Student: How can a small helical binder cover an exposed greasy patch while also satisfying the charges around its rim? That is the problem posed by this bacterial DUF6305 domain-containing protein.

Target: MKRRYVLGIICFAMVCSFMYGDLSMAAEVKPEAPVVVTTCGKSPGALMVKLICKRANLECTQNDDLTAGDLKDGAFKSVIITMGTSGKGMGAAGTNIQAEVARIEAIIAEARNQGMTVIGAHIEGKSRRVDDSDQQSIDAVGPVSDILIVKEESNWDGLFTKMAEEKNIPLYSAKETLDLVEVFKTLFGTE

Starting binder: SPKIISDEQLVEFLKVADDEELDEFLKYMKKDKGQPLSDKFLDMLKEALPSEEKNKIIDKYHQ

Folding the sequences together gives this model.
């Protein structure tokens, strides 16, 4: 009686946990508007995301100089941070990769404090995986994102797939830049 | 450097850009070796964006 009842309770609890766990684990992170987008490295990536959002009927504010202080009014539910650097873009902005990483780390901390969704996006392809500054940008954003969005050619070696698996981050991929419009429509639930 | 996007897709992509966004994108692309701004491409873009202000912006990037 005791052993059979205890075994029955354990088996039932395992089955119930499996069934409820599967349903719970199937729930995806669903980002919400309003959206702000910035770059970690002063590339054109954030502008590209803004234009993708326009085609996806998703309101998106671009600010390449975004700070944690700019988030404090609570106007945004999601932040998209593009990965990859432009040496010319950073030079023109009077900044460098170390200052960019510091700015982005503060933004991520504030976004989390508010419960915002943090989306890491590497959407410019192989040209933003060339040097150490590109990798520093990726390292600052990718592993700490709630969602990863990548162009397939940036993931030729499986870097973002491995990162997503190790950190349990949902990863979305697209082959062409215009295919990202459908990814954004699906993620944000726009028409 | 590989192209970020095909010329045809880029023309389509930029149709939603306002004047400032168009100028910012073309400025980045002129400085970035990944997407050259040929006269052929700029002519395609002007034809697709029949706005006097956008055409003035595009004309800045010839040569």
């Amino acid at each position: 009686m005791k052993r059979r009842y205890v075994l029955g309770i354990i088996c039932f609890a395992m089955v119930c946990s499996f069934m409820y766990g599967d349903l719970s684990m199937a729930a995806e992170v669903k980002p919400e508007a309003p959206v702000v987008v910035t770059t970690c490295g002063k590339s054109p990536g954030a502008l590209m995301v803004k234009l993708i959002c326009k085609r996806a009927n998703l309101e998106c504010t671009q600010n390449d100089d975004l700070t944690a202080g700019d988030l404090k009014d609570g106007a945004f539910k999601s932040v998209i941070i593009t990965m990859g650097t432009s040496g010319k873009g950073m030079g023109a902005a009077g900044t460098n990769i170390q200052a960019e990483v510091a700015r982005i780390e503060a933004i991520i901390a504030e976004a989390r404090n508010q419960g915002m969704t943090v989306i890491g996006a590497h959407i410019e392809g192989k040209s933003r995986r060339v040097d150490d500054s590109d990798q520093q940008s990726i390292d600052a954003v990718g592993p700490v994102s709630d969602i990863l969005i990548v162009k397939e050619e940036s993931n030729w070696d499986g870097l973002f797939t491995k990162m997503a698996e190790e950190k349990n981050i949902p990863l979305y991929s697209a082959k062409e830049t215009l295919d990202l419009v459908e990814v954004f429509k699906t993620l944000f639930g726009t028409e | 450097s590989p192209k970020i996007i095909s010329d045809e897709q880029l023309v389509e992509f930029l149709k939603v850009a306002d004047d400032e966004e168009l100028d910012e994108f073309l400025k980045y692309m002129k400085k970035d070796k990944g997407q050259p701004l040929s006269d052929k491409f700029l002519d395609m873009l002007k034809e697709a964006l029949p706005s006097e202000e956008k055409n003035k912006i595009i004309d800045k990037y010839h040569q």

Tutor: All the structures and outcomes here are model predictions, untested by experiment. Each variant is compared with the template, the best design so far. Residues we mention up to position 32 are the binder's; higher numbers are the target's.

Student: What about histidine in place of Ile5, aspartate in place of Glu21 and phenylalanine in place of Tyr28?

Tutor: Ile5, in the opening loop, touches the target's Thr177. On the second helix, Tyr28 meets Pro44, while Glu21 lies against Leu47 and Leu51 and pairs with Lys50 and Lys54. These edits are expected to hurt. Aspartate keeps both salt bridges but loses Leu51, so its shorter reach may contribute.

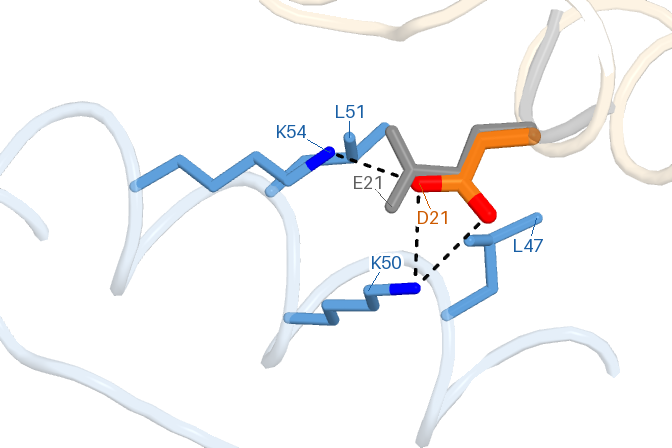
Aspartate (orange) in place of Glu21 (gray), beside target Leu47, Lys50, Leu51 and Lys54 (blue). The close-ups each come from a single predicted structure, whose polar contacts are dashed; the text counts only contacts that most of the models share.

Student: And glutamate in place of both Ile4 and Val16, with serine in place of Tyr28?

Tutor: Ile4 touches Met48 and hydrogen-bonds through its backbone to Lys151; Val16, on the first helix, meets Leu51, Lys54 and Arg55. Predicted binding hardly changes. Positions 4 and 28 largely let go, but Glu16 gains a salt bridge to Arg55, which may compensate.

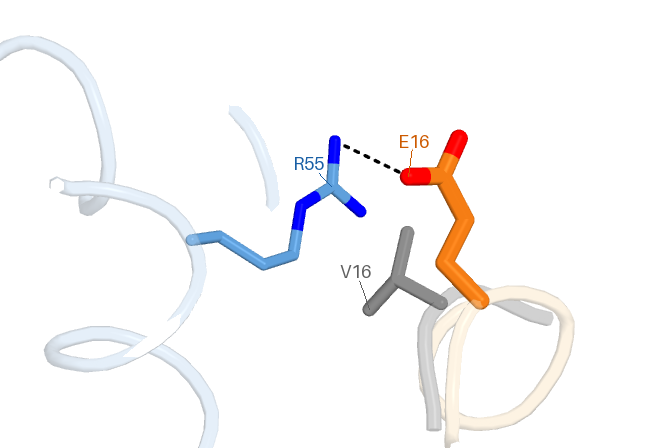
Glutamate in place of Val16, beside target Arg55.

Student: Leucine in place of Glu12 and Tyr28, and threonine in place of Glu21?

Tutor: Glu12 pairs with Arg55, as Glu21 does with the lysines. This variant is predicted to weaken binding greatly. No reliable arrangement emerges, plausibly because the positive rim loses two acidic partners.

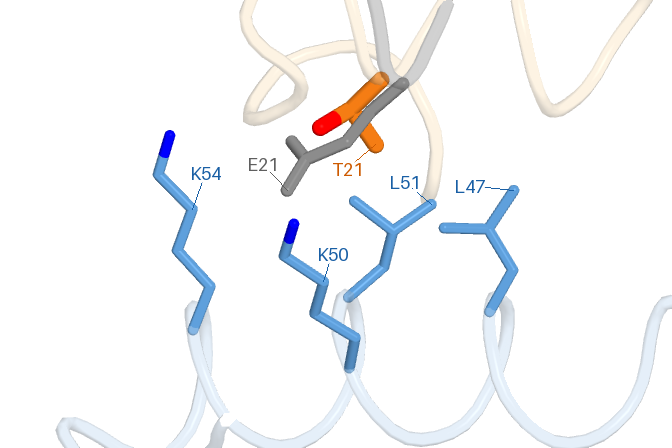
Threonine in place of Glu21, near target Lys50 and Lys54.

Student: Isoleucine in place of Glu21, with threonine in place of Glu24?

Tutor: Both glutamates touch Leu47, and Glu24 sits near the like-charged Asp64. The pair is expected to hurt badly. The binder's placement becomes uncertain; losing the lysine pairing probably outweighs any relief from repulsion.

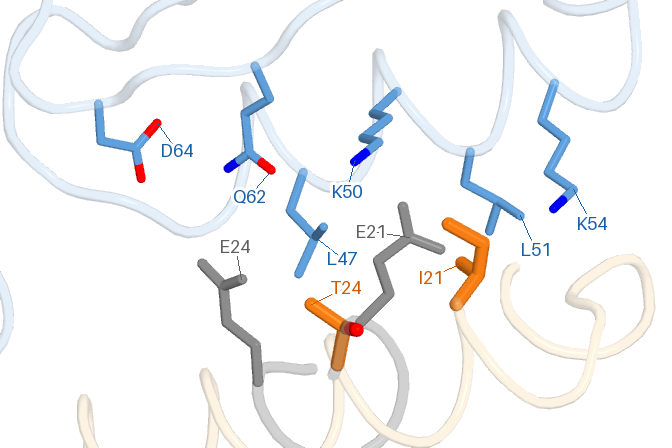
Isoleucine in place of Glu21 and threonine in place of Glu24, near target Leu47, Lys50 and Asp64.

Student: Suppose we take asparagine in place of Ile5, tryptophan in place of Glu21 and methionine in place of Glu24.

Tutor: The originals contact Thr177, Leu47, Leu51 and the two lysines. The edits are predicted to weaken binding sharply. The new contacts are unclear, but tryptophan cannot replace glutamate's charge.

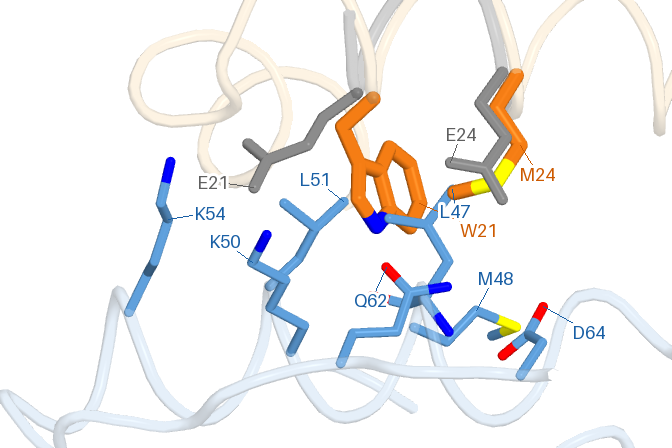
Tryptophan in place of Glu21 and methionine in place of Glu24, overlaid near target Leu47 and Lys54.

Student: Glutamate in place of Pro2, methionine in place of Gln9 and leucine in place of Asp32?

Tutor: Pro2 has no regular partner, Gln9 rests on Leu178, and Asp32 pairs with Arg128. This is expected to hurt considerably. With no dependable structure, the missing salt bridge is only a suspect.

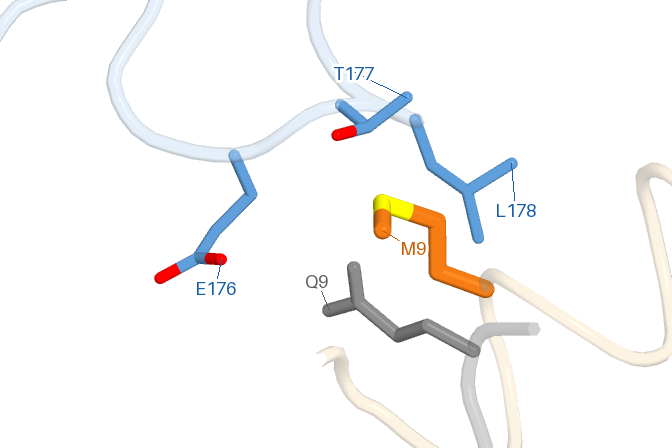
Methionine in place of Gln9, overlaid near target Thr177 and Leu178.

Student: What of tryptophan in place of both Asp18 and Glu21, plus isoleucine in place of Phe25?

Tutor: Asp18, between the helices, grazes Lys54, one of Glu21's partners; Phe25 covers Leu47, Met48 and Leu51. The combination is predicted to weaken binding severely. The complex is poorly defined, perhaps because bulky rings replace acids beside the lysines.

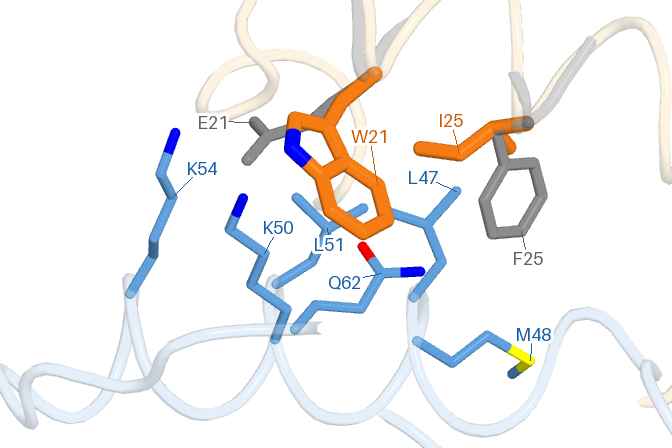
Tryptophan in place of Glu21 and isoleucine in place of Phe25, overlaid near target Leu47 and Leu51.

Student: Leucine in place of Phe13, and tyrosine in place of Phe25?

Tutor: Phe13, on the first helix, sits among Met48, Leu51, Ile52, Thr177 and Leu178, sharing the first two with Phe25. These edits are expected to help greatly, and this becomes the template. Leu13 contacts Leu51, Ile52 and Leu178, Tyr25 reaches Pro44, and Ile5 gains Met48. The smaller leucine may let the helix settle better, though neither edit is isolated.

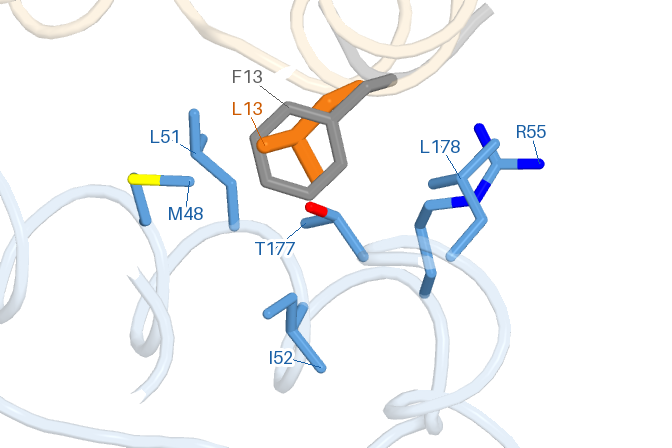
Leucine in place of Phe13, among target Leu51, Ile52 and Leu178.

Student: Asparagine in place of Lys3, and arginine in place of Lys31?

Tutor: Lys3 brushes Glu153, and Lys31 leans on Lys88. Binding is predicted to stay about level. Arg31 adds contact with Ala92, apparently too peripheral to matter.

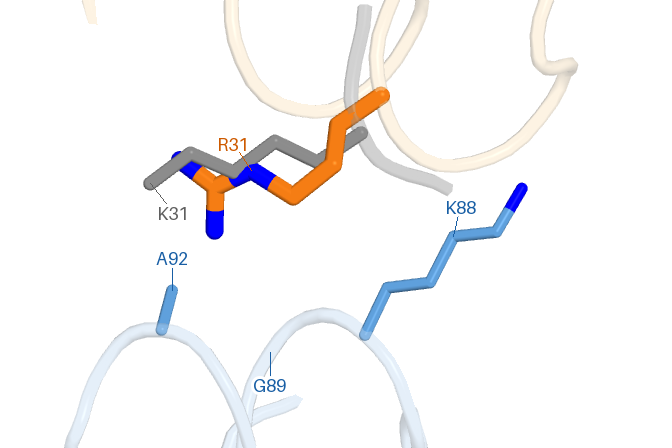
Arginine in place of Lys31, beside target Lys88 and Ala92.

Student: Histidine in place of Leu14, serine in place of Asp18 and tryptophan in place of Glu21?

Tutor: Leu14 skims Leu51, and in this template Asp18 joins Glu21 in pairing with Lys54. The variant is expected to hurt substantially. It finds no convincing placement, possibly because Lys54 loses both partners.

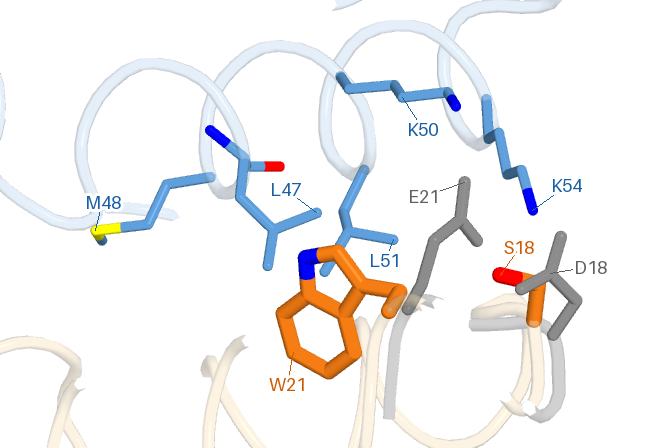
Tryptophan in place of Glu21 and serine in place of Asp18, overlaid near target Lys50 and Lys54.

Student: How about alanine in place of Leu10, phenylalanine in place of Tyr25 and lysine in place of Tyr28?

Tutor: Leu10 makes no lasting target contact, Tyr25 touches Pro44, Leu47 and Met48, and Tyr28 meets Ser43 and Pro44. Together the edits are predicted to strengthen binding, and all three enter the template. The restored Phe25 touches Leu47, while Lys28 keeps Pro44 and forms a salt bridge with Asp64. That pairing is a likely contributor: lysine offers a hydrocarbon stem for packing and a charged tip for the acid.

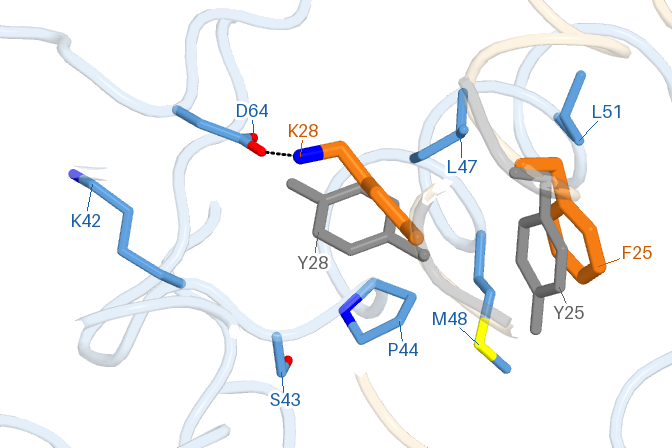
Lysine in place of Tyr28 and phenylalanine in place of Tyr25, near target Pro44, Leu47 and Asp64.

Student: Methionine in place of Ile4, tyrosine in place of Leu13 and glycine in place of Asp32?

Tutor: Ile4 now touches Pro44, Met48 and Glu124; Leu13 occupies the greasy center; Asp32 engages Pro44, Ser86 and Arg128. This set is expected to hurt heavily. No trustworthy structure results, but crowding at the center and losing the Arg128 pairing could both matter.

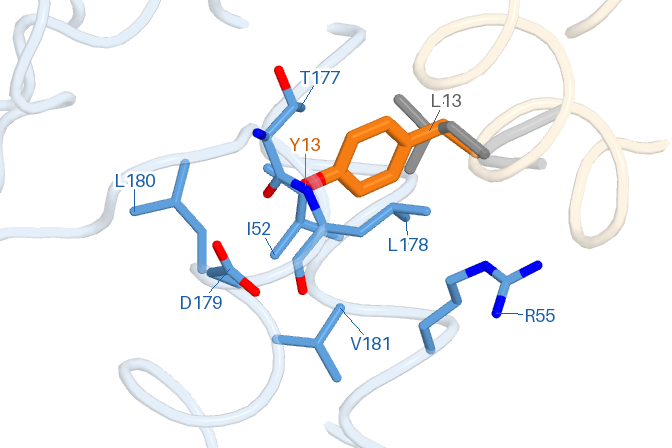
Tyrosine in place of Leu13, overlaid near target Ile52 and Leu178.

Student: Asparagine in place of Ile4, aspartate in place of Gln9 and tryptophan in place of Leu13?

Tutor: Between those two nonpolar anchors, Gln9 hydrogen-bonds to the backbone of Thr177 and Leu178. The edits are predicted to weaken binding markedly. Trp13 still packs and Asp9 pairs with Lys151, but Asn4 loses its hold, Ile5 leaves Thr177, and Glu12 loses its salt bridge. The large ring may displace its neighbors.

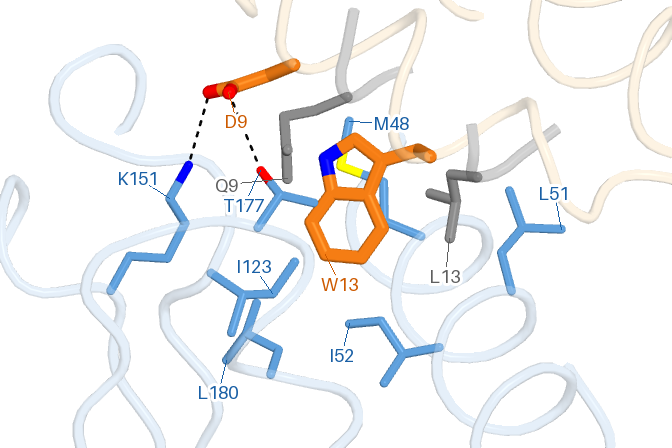
Tryptophan in place of Leu13 and aspartate in place of Gln9, near target Met48, Lys151 and Thr177.

Student: Asparagine in place of Pro2, serine in place of Ile4 and tryptophan in place of Glu12?

Tutor: Pro2 now rests on Ser127, Ile4 on Met48 and its surroundings, and Glu12 on Arg55 and Leu178. These are expected to hurt. Trp12 lies against Arg55, Leu178 and Val181, which seemingly cannot repay the lost salt bridge and the lost contacts at positions 4 and 9.

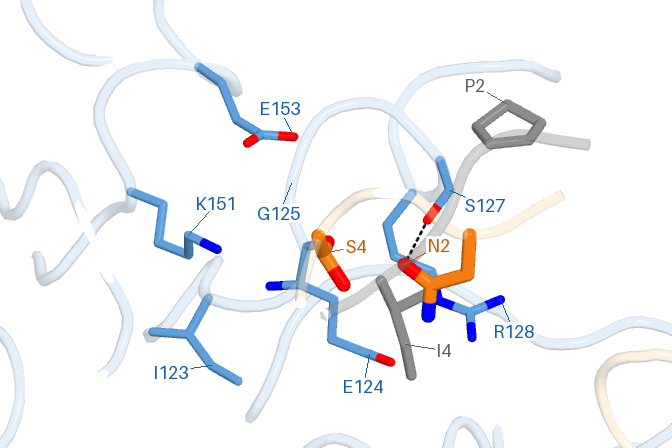
Serine in place of Ile4 and asparagine in place of Pro2, near target Ser127 and Lys151.

Student: Glutamine in place of Ser1, and phenylalanine in place of Pro2?

Tutor: Only Pro2 has a steady partner, Ser127. No real change in binding is expected. Neither new residue holds the target, and Lys3 takes over Ser127, suggesting an adaptable tip.

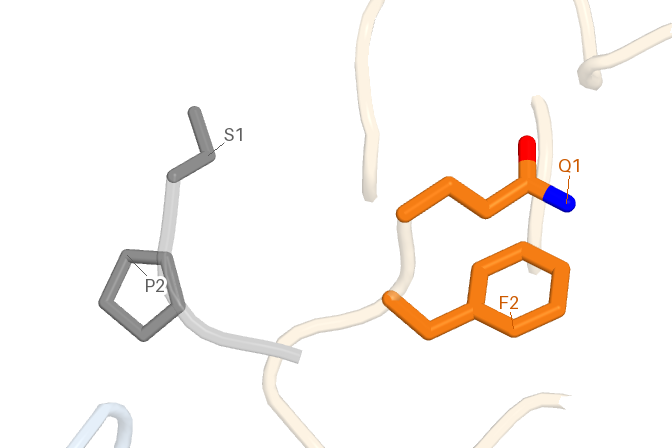
Phenylalanine in place of Pro2 and glutamine in place of Ser1, with no target residue nearby.

Student: Glutamine in place of Ile5, tyrosine in place of Val16 and isoleucine in place of Glu24?

Tutor: Ile5 touches Met48 and Thr177, Val16 meets Leu51, Lys54 and Arg55, and Glu24 hydrogen-bonds to Gln62. This variant is predicted to weaken binding greatly. Gln5 merely grazes Glu176, Tyr16 misses Leu51, and Ile24 keeps Leu47 without the hydrogen bond. Ile4 also loses contacts, so a loosened opening loop may be partly responsible.

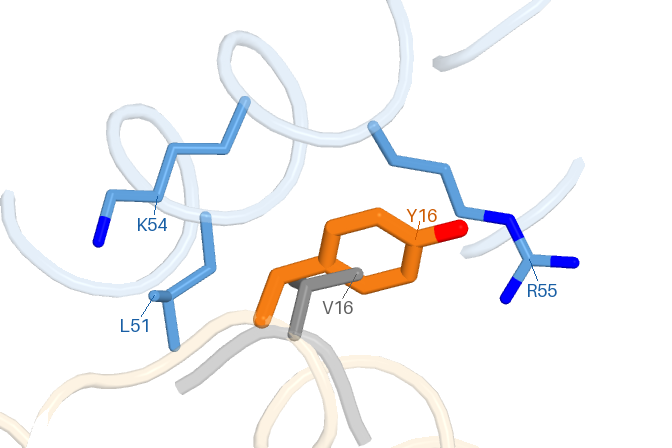
Tyrosine in place of Val16, beside target Leu51, Lys54 and Arg55.

Student: Which design comes out best?

Tutor: The one with alanine in place of Leu10, leucine in place of Phe13 and lysine in place of Tyr28. Its interface is confidently modelled, and it is predicted to bind far better than the start.

Its sequence: SPKIISDEQAVELLKVADDEELDEFLKKMKKDKGQPLSDKFLDMLKEALPSEEKNKIIDKYHQ

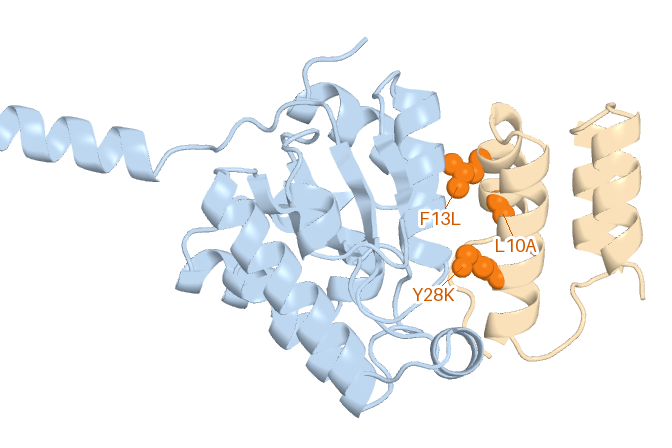
The final complex, with the target pale blue, the binder pale orange and the changed side chains as orange spheres.

Student: So what does this target want from a binder?

Tutor: The predictions favor moderately sized nonpolar side chains over the greasy patch: Leu13 at the center, with Ile4, Ile5 and Val16 nearby and Phe25 on Leu47. Around it they favor complementary charges: Glu21 for Lys50 and Lys54, Glu12 for Arg55, Asp32 for Arg128 and Lys28 for Asp64, with Gln9 and Glu24 supplying hydrogen bonds. They disfavor uncharged residues at 21 and large rings at 13, while positions 1 to 3 and 31 look tolerant. Because the edits come in groups, each of these preferences remains an inference.